The starting design is a 64-residue minibinder that lays its second helix against loops and helices of a bacterial dihydrofolate reductase.

Target sequence: MDAIVAVYSDWGIGAGGTQPVVLKADRAQFKRVTDGKTVIVGRRTLADFPNGKPLKGRRNIVVTRQNILIDGADIAHSVAEAAELCKDEATVVIGGASVYRDFFPLIDRVFVTKIDLRPESDSFFPNLDELCDWQLVDNGEELHEGDTAYRFTVYERK

Starting binder: MNYTDEEYEERLDAAIDYLVEQGIMTLNQFGGWFYFSAAIPPEDAVYELIEEYPNADYSKFFDV

Modelled complex:
Amino acid sequence: MDAIVAVYSDWGIGAGGTQPVVLKADRAQFKRVTDGKTVIVGRRTLADFPNGKPLKGRRNIVVTRQNILIDGADIAHSVAEAAELCKDEATVVIGGASVYRDFFPLIDRVFVTKIDLRPESDSFFPNLDELCDWQLVDNGEELHEGDTAYRFTVYERK
Amino acid sequence: MNYTDEEYEERLDAAIDYLVEQGIMTLNQFGGWFYFSAAIPPEDAVYELIEEYPNADYSKFFDV
């Protein structure tokens, strides 16, 4: 199972549901990584999409404890239920923080956009550089969007 | 409008930045729009933006 995430220099992913720096280049990265794949998304992250609508052109599995139906999406109430729904499918976890944490044991490859800024964060992705069972397999070149340095990287579980 | 996909994306991004500056779109909605727009052609994303925020002034960004 894959994941895609944008992190700051401290592996922060946001504060108070707010992401103070968003890279426009991340849209092209997100498209490349998620095209033709099923996406796993938390209910709160889905709520930030236009009109709370699922991503078009792909299967959306929405993770929530609520007993709800969302048009255009499949609902999973647990990691195990989501894993059963998407077994034998190429799948990417797209957030938020609780979904990254809960699915982390199933994730074996992460597409990480590293943003060279350190705003205050209250939510974090696990620091893969500190985990001995993870390795950096693609360290992209340093790129810039305005004054902000960033790079696209890939980590794999050993 | 008769733009390339790249021109649509550039104008879309400029319009979204403007909506955030005007307080019409929140920062969380801004992030969500980048993910949502990645799933559809850029021209379609422009029409979805205008549909979602129909009262904004788009004259700087699009020929409408």
């Amino acid at each position: 199972m894959d994941a895609i995430v944008a992190v700051y220099s401290d592996w922060g992913i946001g504060a108070g549901g707010t992401q103070p720096v968003v890279l426009k280049a991340d849209r092209a990265q997100f498209k490349r990584v998620t095209d033709g794949k099923t996406v796993i998304v938390g209910r709160r992250t889905l709520a930030d999409f236009p009109n709370g609508k699922p991503l078009k052109g792909r299967r959306n599995i929405v993770v929530t404890r609520q007993n709800i139906l969302i048009d255009g999406a499949d609902i999973a109430h647990s990691v195990a239920e989501a894993a059963e729904l998407c077994k034998d499918e190429a799948t990417v976890v797209i957030g938020g923080a609780s979904v990254y944490r809960d699915f982390f044991p199933l994730i074996d490859r992460v597409f990480v956009t590293k943003i060279d800024l350190r705003p205050e964060s209250d939510s974090f992705f696990p620091n893969l550089d500190e985990l001995c069972d993870w390795q950096l397999v693609d360290n992209g070149e340093e790129l810039h969007e305005g004054d902000t340095a960033y790079r696209f990287t890939v980590y794999e579980r050993k | 409008m008769n733009y390339t996909d790249e021109e649509y994306e550039e104008r879309l991004d400029a319009a979204i930045d403007y909506l955030v500056e005007q307080g019409i779109m929140t920062l969380n909605q801004f992030g969500g729009w980048f993910y949502f727009s990645a799933a559809i052609p850029p021209e379609d994303a422009v029409y979805e933006l205008i549909e979602e925020y129909p009262n904004a002034d788009y004259s700087k960004f699009f020929d409408v």

The binder's aromatic run from Trp33 to Phe36 rests on target residues including Val22, Phe49, Pro50 and Leu55. Acidic side chains on its other helices pair with target Lys24, Arg27, Lys53 and Lys56. All structures and shifts in binding here come from computation, not measurement.

Could you check whether F30R gives the target a stronger predicted partner than the starting design?

Result: Yes, a stronger one is predicted, and F30R becomes the running best. On the binder's second helix, Phe30 leans on target Val22, whereas arginine hydrogen-bonds to the backbone of target Pro20. This loop's exposed backbone may suit a long, polar side chain better than a ring.

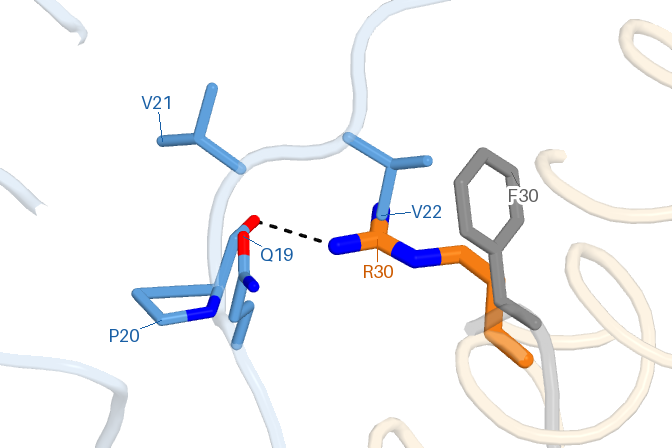
F30R is shown near target Pro20 and Val22, with the old side chain gray, the new one orange and target residues blue. Only one of the repeated predictions is pictured each time, with dashes for its possible hydrogen bonds; only those that persist from model to model count as bonds in the text.

Would R30K hurt the binder's modelled grip on the target?

Result: No, it should hold steady, and Arg30 stays. Lysine gives up the bond to target Pro20 and only grazes Val22. Arginine's advantage over phenylalanine may therefore come from charge or flexibility more than from that bond.

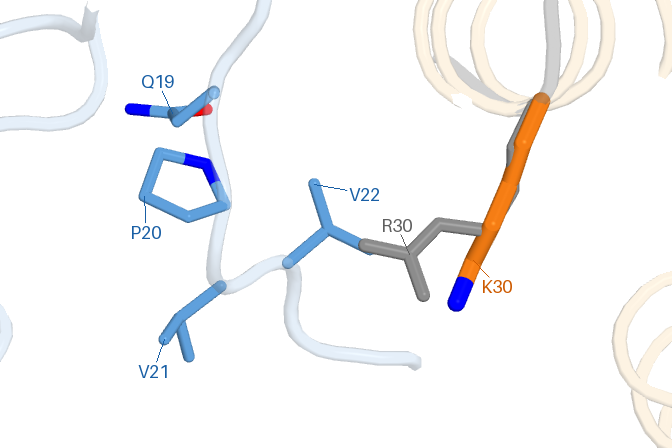
R30K is shown beside target Pro20 and Val22.

Is F36Y predicted to strengthen or weaken binding?

Result: It is predicted to strengthen it, and joins F30R in the running best. This second-helix ring keeps its contacts with target Pro50, Lys53 and Leu55 and now reaches Phe49. Tyrosine plausibly fills the site more fully, with a hydroxyl suited to its polar rim.

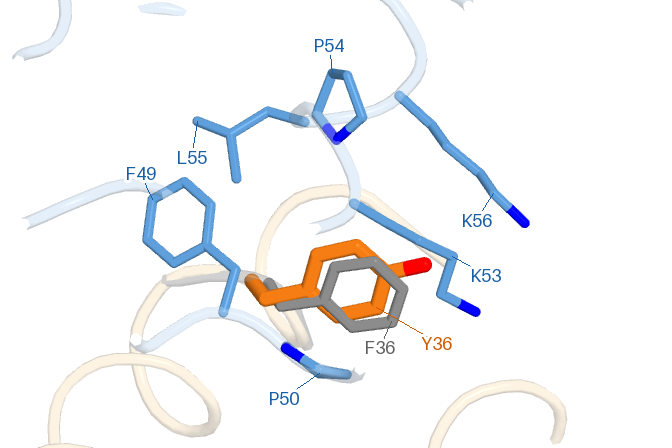
F36Y is shown among target Phe49, Pro50, Lys53 and Leu55.

Does I40D make a stronger computed partner than the running best?

Result: No, a far weaker one is predicted. Ile40, in the loop after the binder's second helix, lies against target Lys56. Aspartate keeps that contact and adds a salt bridge, which may not repay the cost of losing a hydrophobic side chain and partly burying a charge.

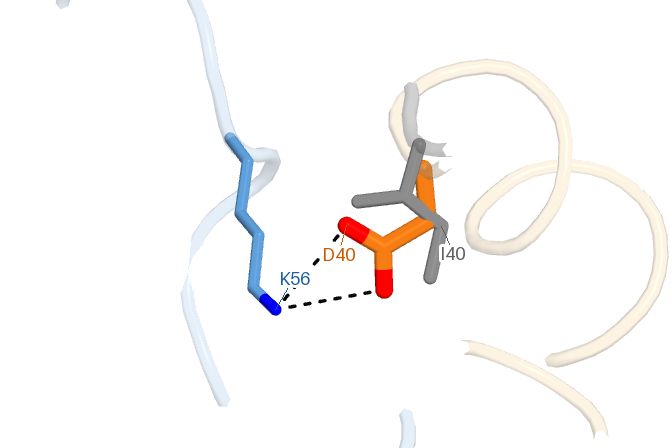
I40D is shown beside target Lys56.

Would the N28R mutant loosen the predicted grip?

Result: No, binding is expected to hold, and Asn28 stays. This second-helix residue trades contact with target Thr18 for contact with Gly17 and a salt bridge to Asp48. Exposed charge pairs compete with water, which may explain the lack of gain.

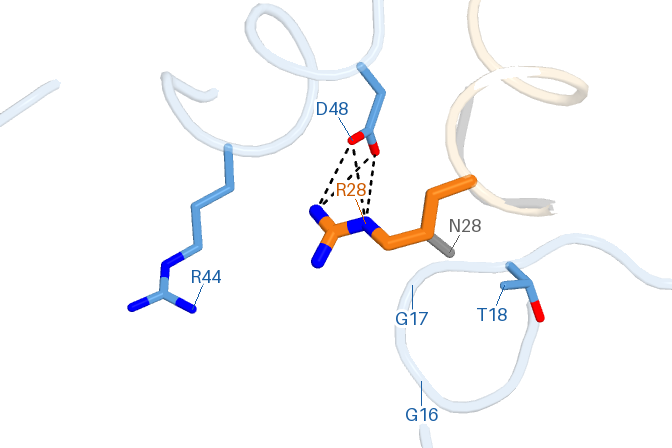
N28R is shown with target Gly17, Thr18 and Asp48.

Does S37T raise or lower predicted affinity?

Result: Neither; it stays about the same, and Ser37 remains. Both side chains hydrogen-bond from the second helix to target Arg27, and threonine's extra methyl group seems to add nothing useful.

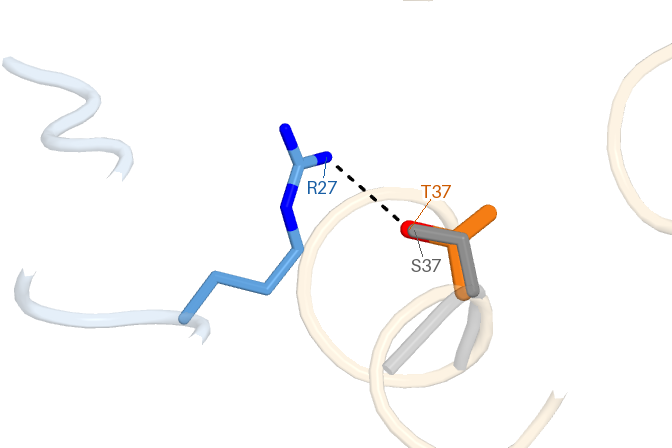
S37T is shown beside target Arg27.

Can you tell whether N28Q offers the target a stronger modelled partner?

Result: No, the prediction is an equivalent one, so the running best stands. Glutamine retains the contact with target Thr18, touches Gly17 and hydrogen-bonds to the Gly16 backbone. The longer amide's extra flexibility may offset those additions.

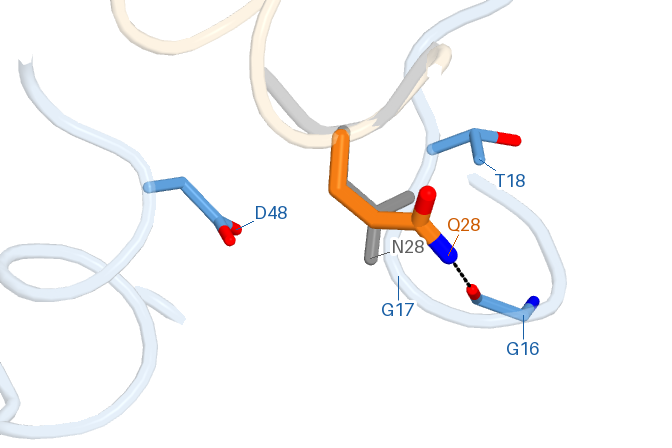
N28Q is shown with target Gly16, Gly17 and Thr18.

Would S37N be expected to hurt the binder's hold?

Result: No, predicted binding is level, and serine is kept. Asparagine loses the hydrogen bond to target Arg27 and finds no lasting replacement, suggesting that this bond contributes little.

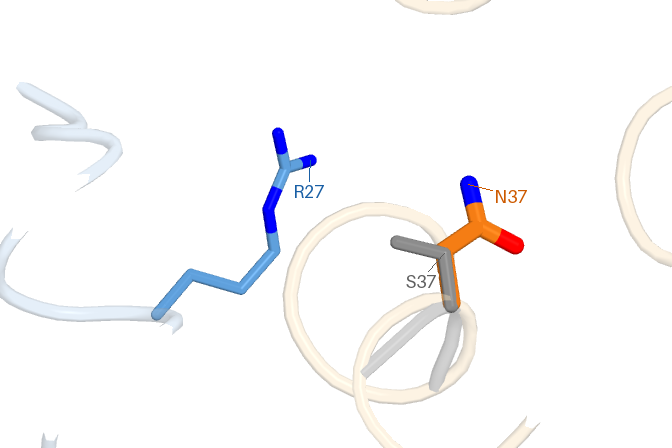
S37N is shown near target Arg27.

Is the G32N mutant predicted to bind more tightly or more loosely?

Result: Far more loosely, by the prediction. Binder Gly32, on the second helix, just brushes target Asp48, Phe49 and Pro50. Asparagine presses on Asp48 and bonds to its backbone, while binder Tyr35 loses a hydrogen bond to target Gln19. A side chain here probably crowds a close approach and shifts the helix.

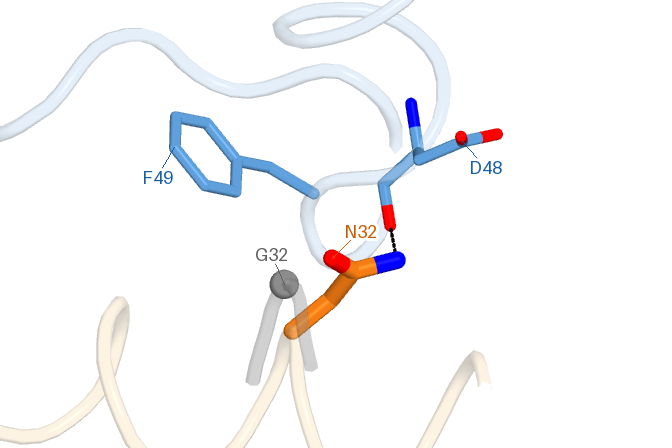
G32N is shown with target Asp48 and Phe49.

Could you check whether Q29R yields a stronger predicted partner than the running best?

Result: No, an equivalent one is expected, and Gln29 stays. Glutamine skims target Asp48 from the second helix; arginine bonds to that residue's backbone and lies against Phe49 and Pro50. Binder Tyr36 loses contact with target Phe49, so gains and losses may cancel.

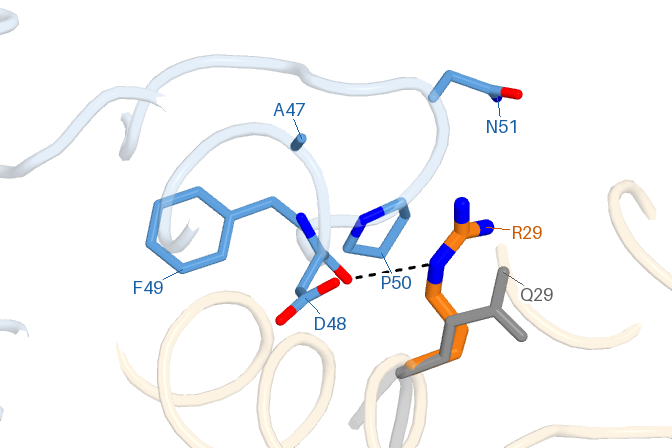
Q29R is shown with target Asp48, Phe49 and Pro50.

Would D13W weaken the computed grip?

Result: No, it should stay level, and Asp13 is retained. On the binder's first helix, a salt bridge to target Arg27 gives way to packing against Val22 and Arg27. The broad ring may compensate for the lost charge pair.

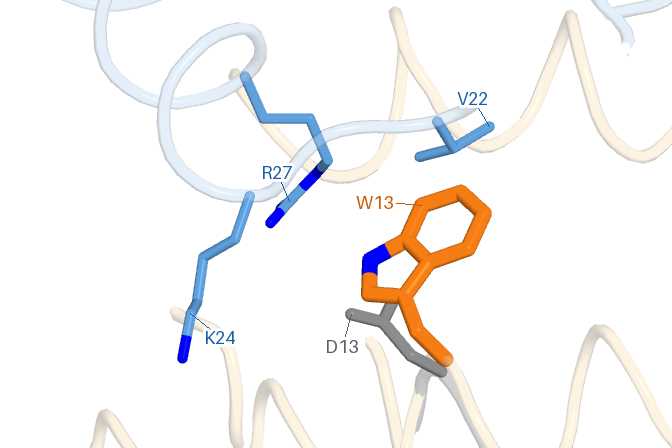
D13W is shown with target Val22 and Arg27.

Is L27Q predicted to strengthen or weaken binding?

Result: Neither; predicted binding hardly moves, and Leu27 stays. Leucine, on the second helix, rests on target Thr18, which glutamine scarcely reaches. That contact appears to matter little.

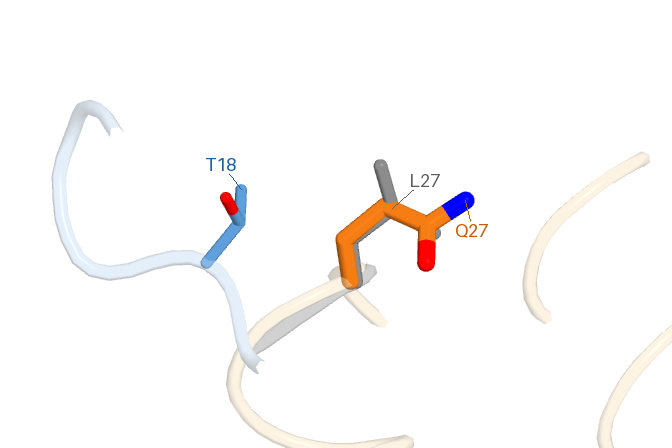
L27Q is shown beside target Thr18.

Does L12F give the target a stronger modelled partner?

Result: Yes, a stronger one is predicted, and L12F joins F30R and F36Y in the running best. First-helix Leu12 has no persistent target contact, and phenylalanine only grazes target Arg27. Elsewhere, binder Asn28 gains a bond to the target's Gly17 backbone, and binder Tyr35 settles against target Asp26 and Arg27. The benefit may be indirect, through better seating of the helices.

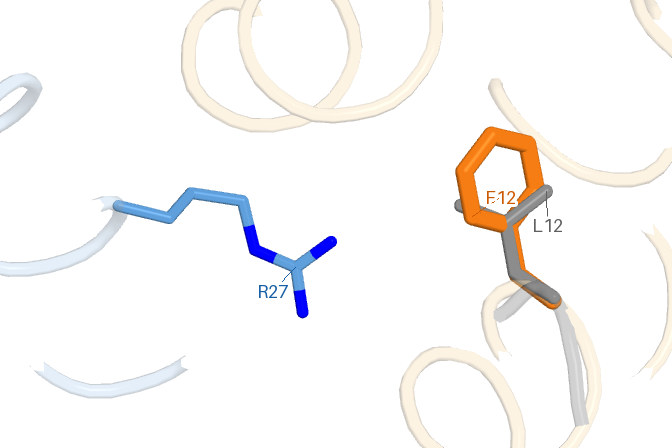
L12F is shown near target Arg27.

Would S37D hurt the predicted grip?

Result: Yes, binding is expected to weaken greatly. The hydrogen bond to target Arg27 becomes a salt bridge, but binder Tyr36 loses its contact with target Phe49 and its bond to Lys53. Since threonine and asparagine are tolerated here, the negative charge is the likely problem.

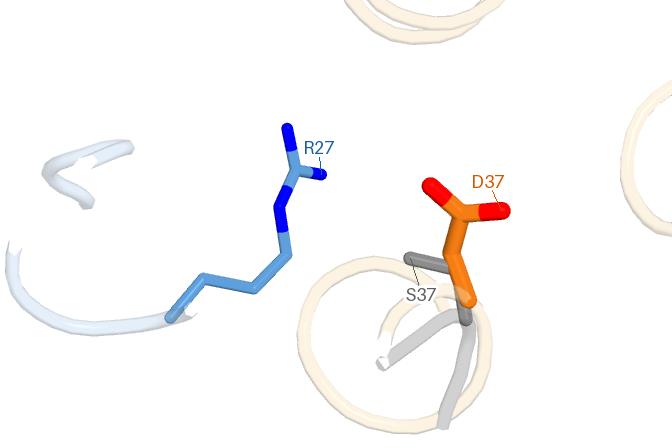
S37D is shown beside target Arg27.

Does N28L raise or lower computed affinity?

Result: It is predicted to lower it. Binder Asn28 now hydrogen-bonds to the backbones of target Gly16 and Gly17. Leucine touches Gly17 and Asp48 but cannot make such bonds. With arginine and glutamine both tolerated, this position seems to need polarity.

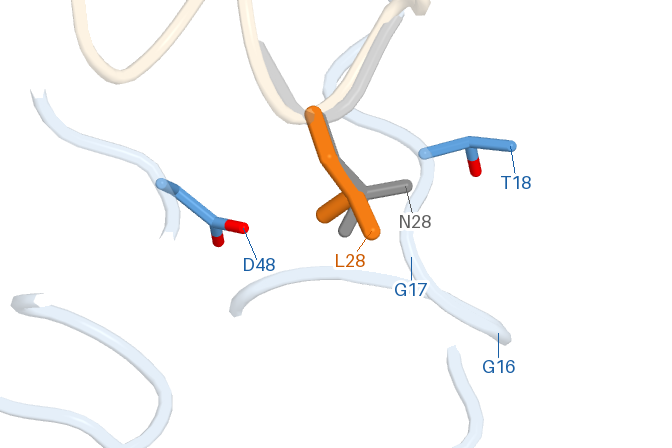
N28L is shown with target Gly16, Gly17 and Asp48.

Can you work out whether F34Y makes a stronger predicted partner than the running best?

Result: No, a weaker one is expected. The second-helix ring still meets target Val22, Leu23 and Arg27, and tyrosine adds hydrogen bonds to the Leu23 and Lys24 backbones. The contacts do not explain the loss, though stripping water from the hydroxyl may be costly.

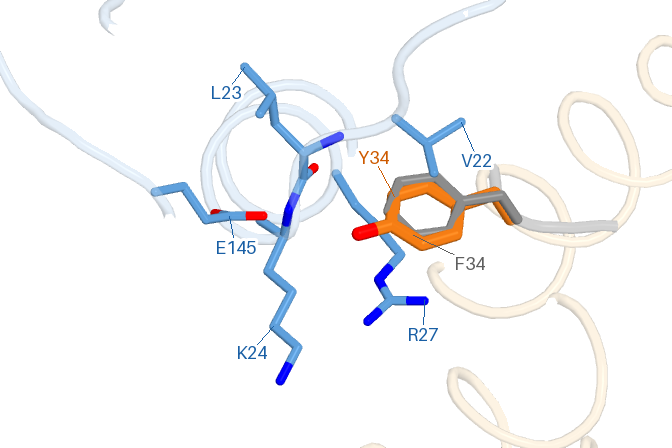
F34Y is shown among target Val22, Leu23, Lys24 and Arg27.

Would the D13H mutant hurt the modelled hold?

Result: Yes, predicted binding falls sharply. Histidine touches target Arg27 without the salt bridge, and binder Asn28 exchanges its bonds to target Gly16 and Gly17 for one to Thr18. Perhaps histidine offers neither aspartate's charge nor enough of tryptophan's surface.

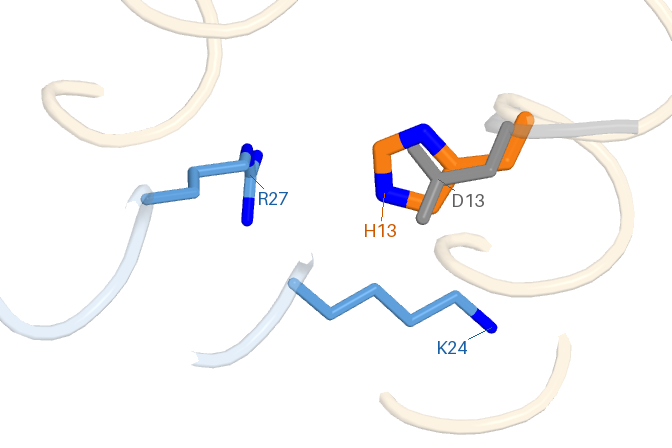
D13H is shown with target Lys24 and Arg27.

With binder Phe12 now present, is N28R predicted to strengthen or weaken binding?

Result: Neither; the prediction is again about level, and Asn28 stays. Bonds to the backbones of target Gly16 and Gly17 give way to a salt bridge with Asp48, apparently an even trade.

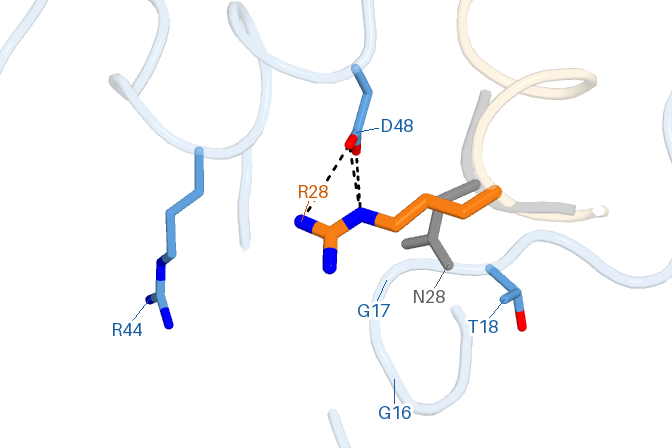
N28R is shown with target Gly16, Gly17 and Asp48.

Does Y36W offer the target a stronger computed partner?

Result: No, an equivalent one is predicted, so Tyr36 remains. Tryptophan covers the same target residues, Phe49, Pro50, Lys53 and Leu55, and bonds to the Lys53 and Pro54 backbones where tyrosine bonds to Lys53. Either ring with a hydrogen-bond donor seems to suit this site.

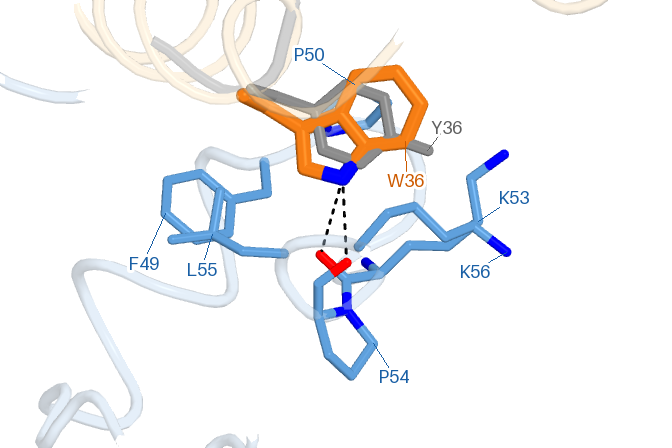
Y36W is shown among target Phe49, Pro50, Lys53, Pro54 and Leu55.

The best design overall carries L12F, F30R and F36Y. It is predicted to bind far better than the start, with a confidently modelled interface.

Final binder: MNYTDEEYEERFDAAIDYLVEQGIMTLNQRGGWFYYSAAIPPEDAVYELIEEYPNADYSKFFDV

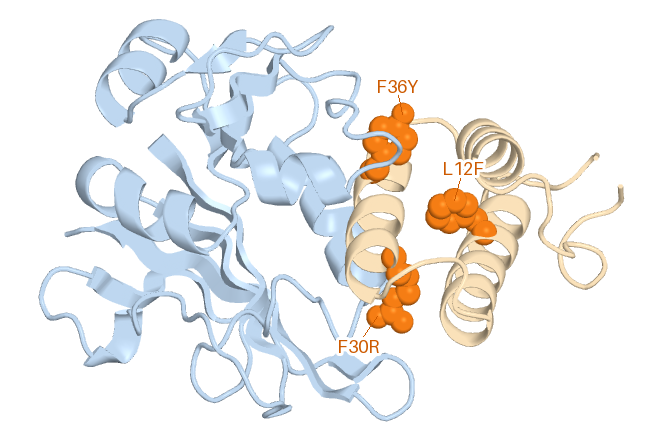
The final complex is shown with the target pale blue, the binder pale orange and the side chains that differ from the start as orange spheres.

The predictions favor a binder whose second helix carries the interface through aromatic residues at positions 33 to 36. Phenylalanine is preferred to tyrosine at 34, while tyrosine or tryptophan suits 36, against target Phe49, Pro50 and Leu55. Around this core, they favor a polar side chain at binder position 28, arginine or lysine at 30, glycine at 32, a small neutral residue at 37 and isoleucine at 40. On the first helix, they favor phenylalanine at 12 and aspartate or tryptophan at 13, facing target Arg27.

The changes to avoid are chiefly D13H, G32N, S37D and I40D, and to a lesser degree N28L and F34Y. Several of these add a hydrogen bond or salt bridge and still lower predicted affinity, so a new polar contact is worth weighing against the packing and solvation it may disturb.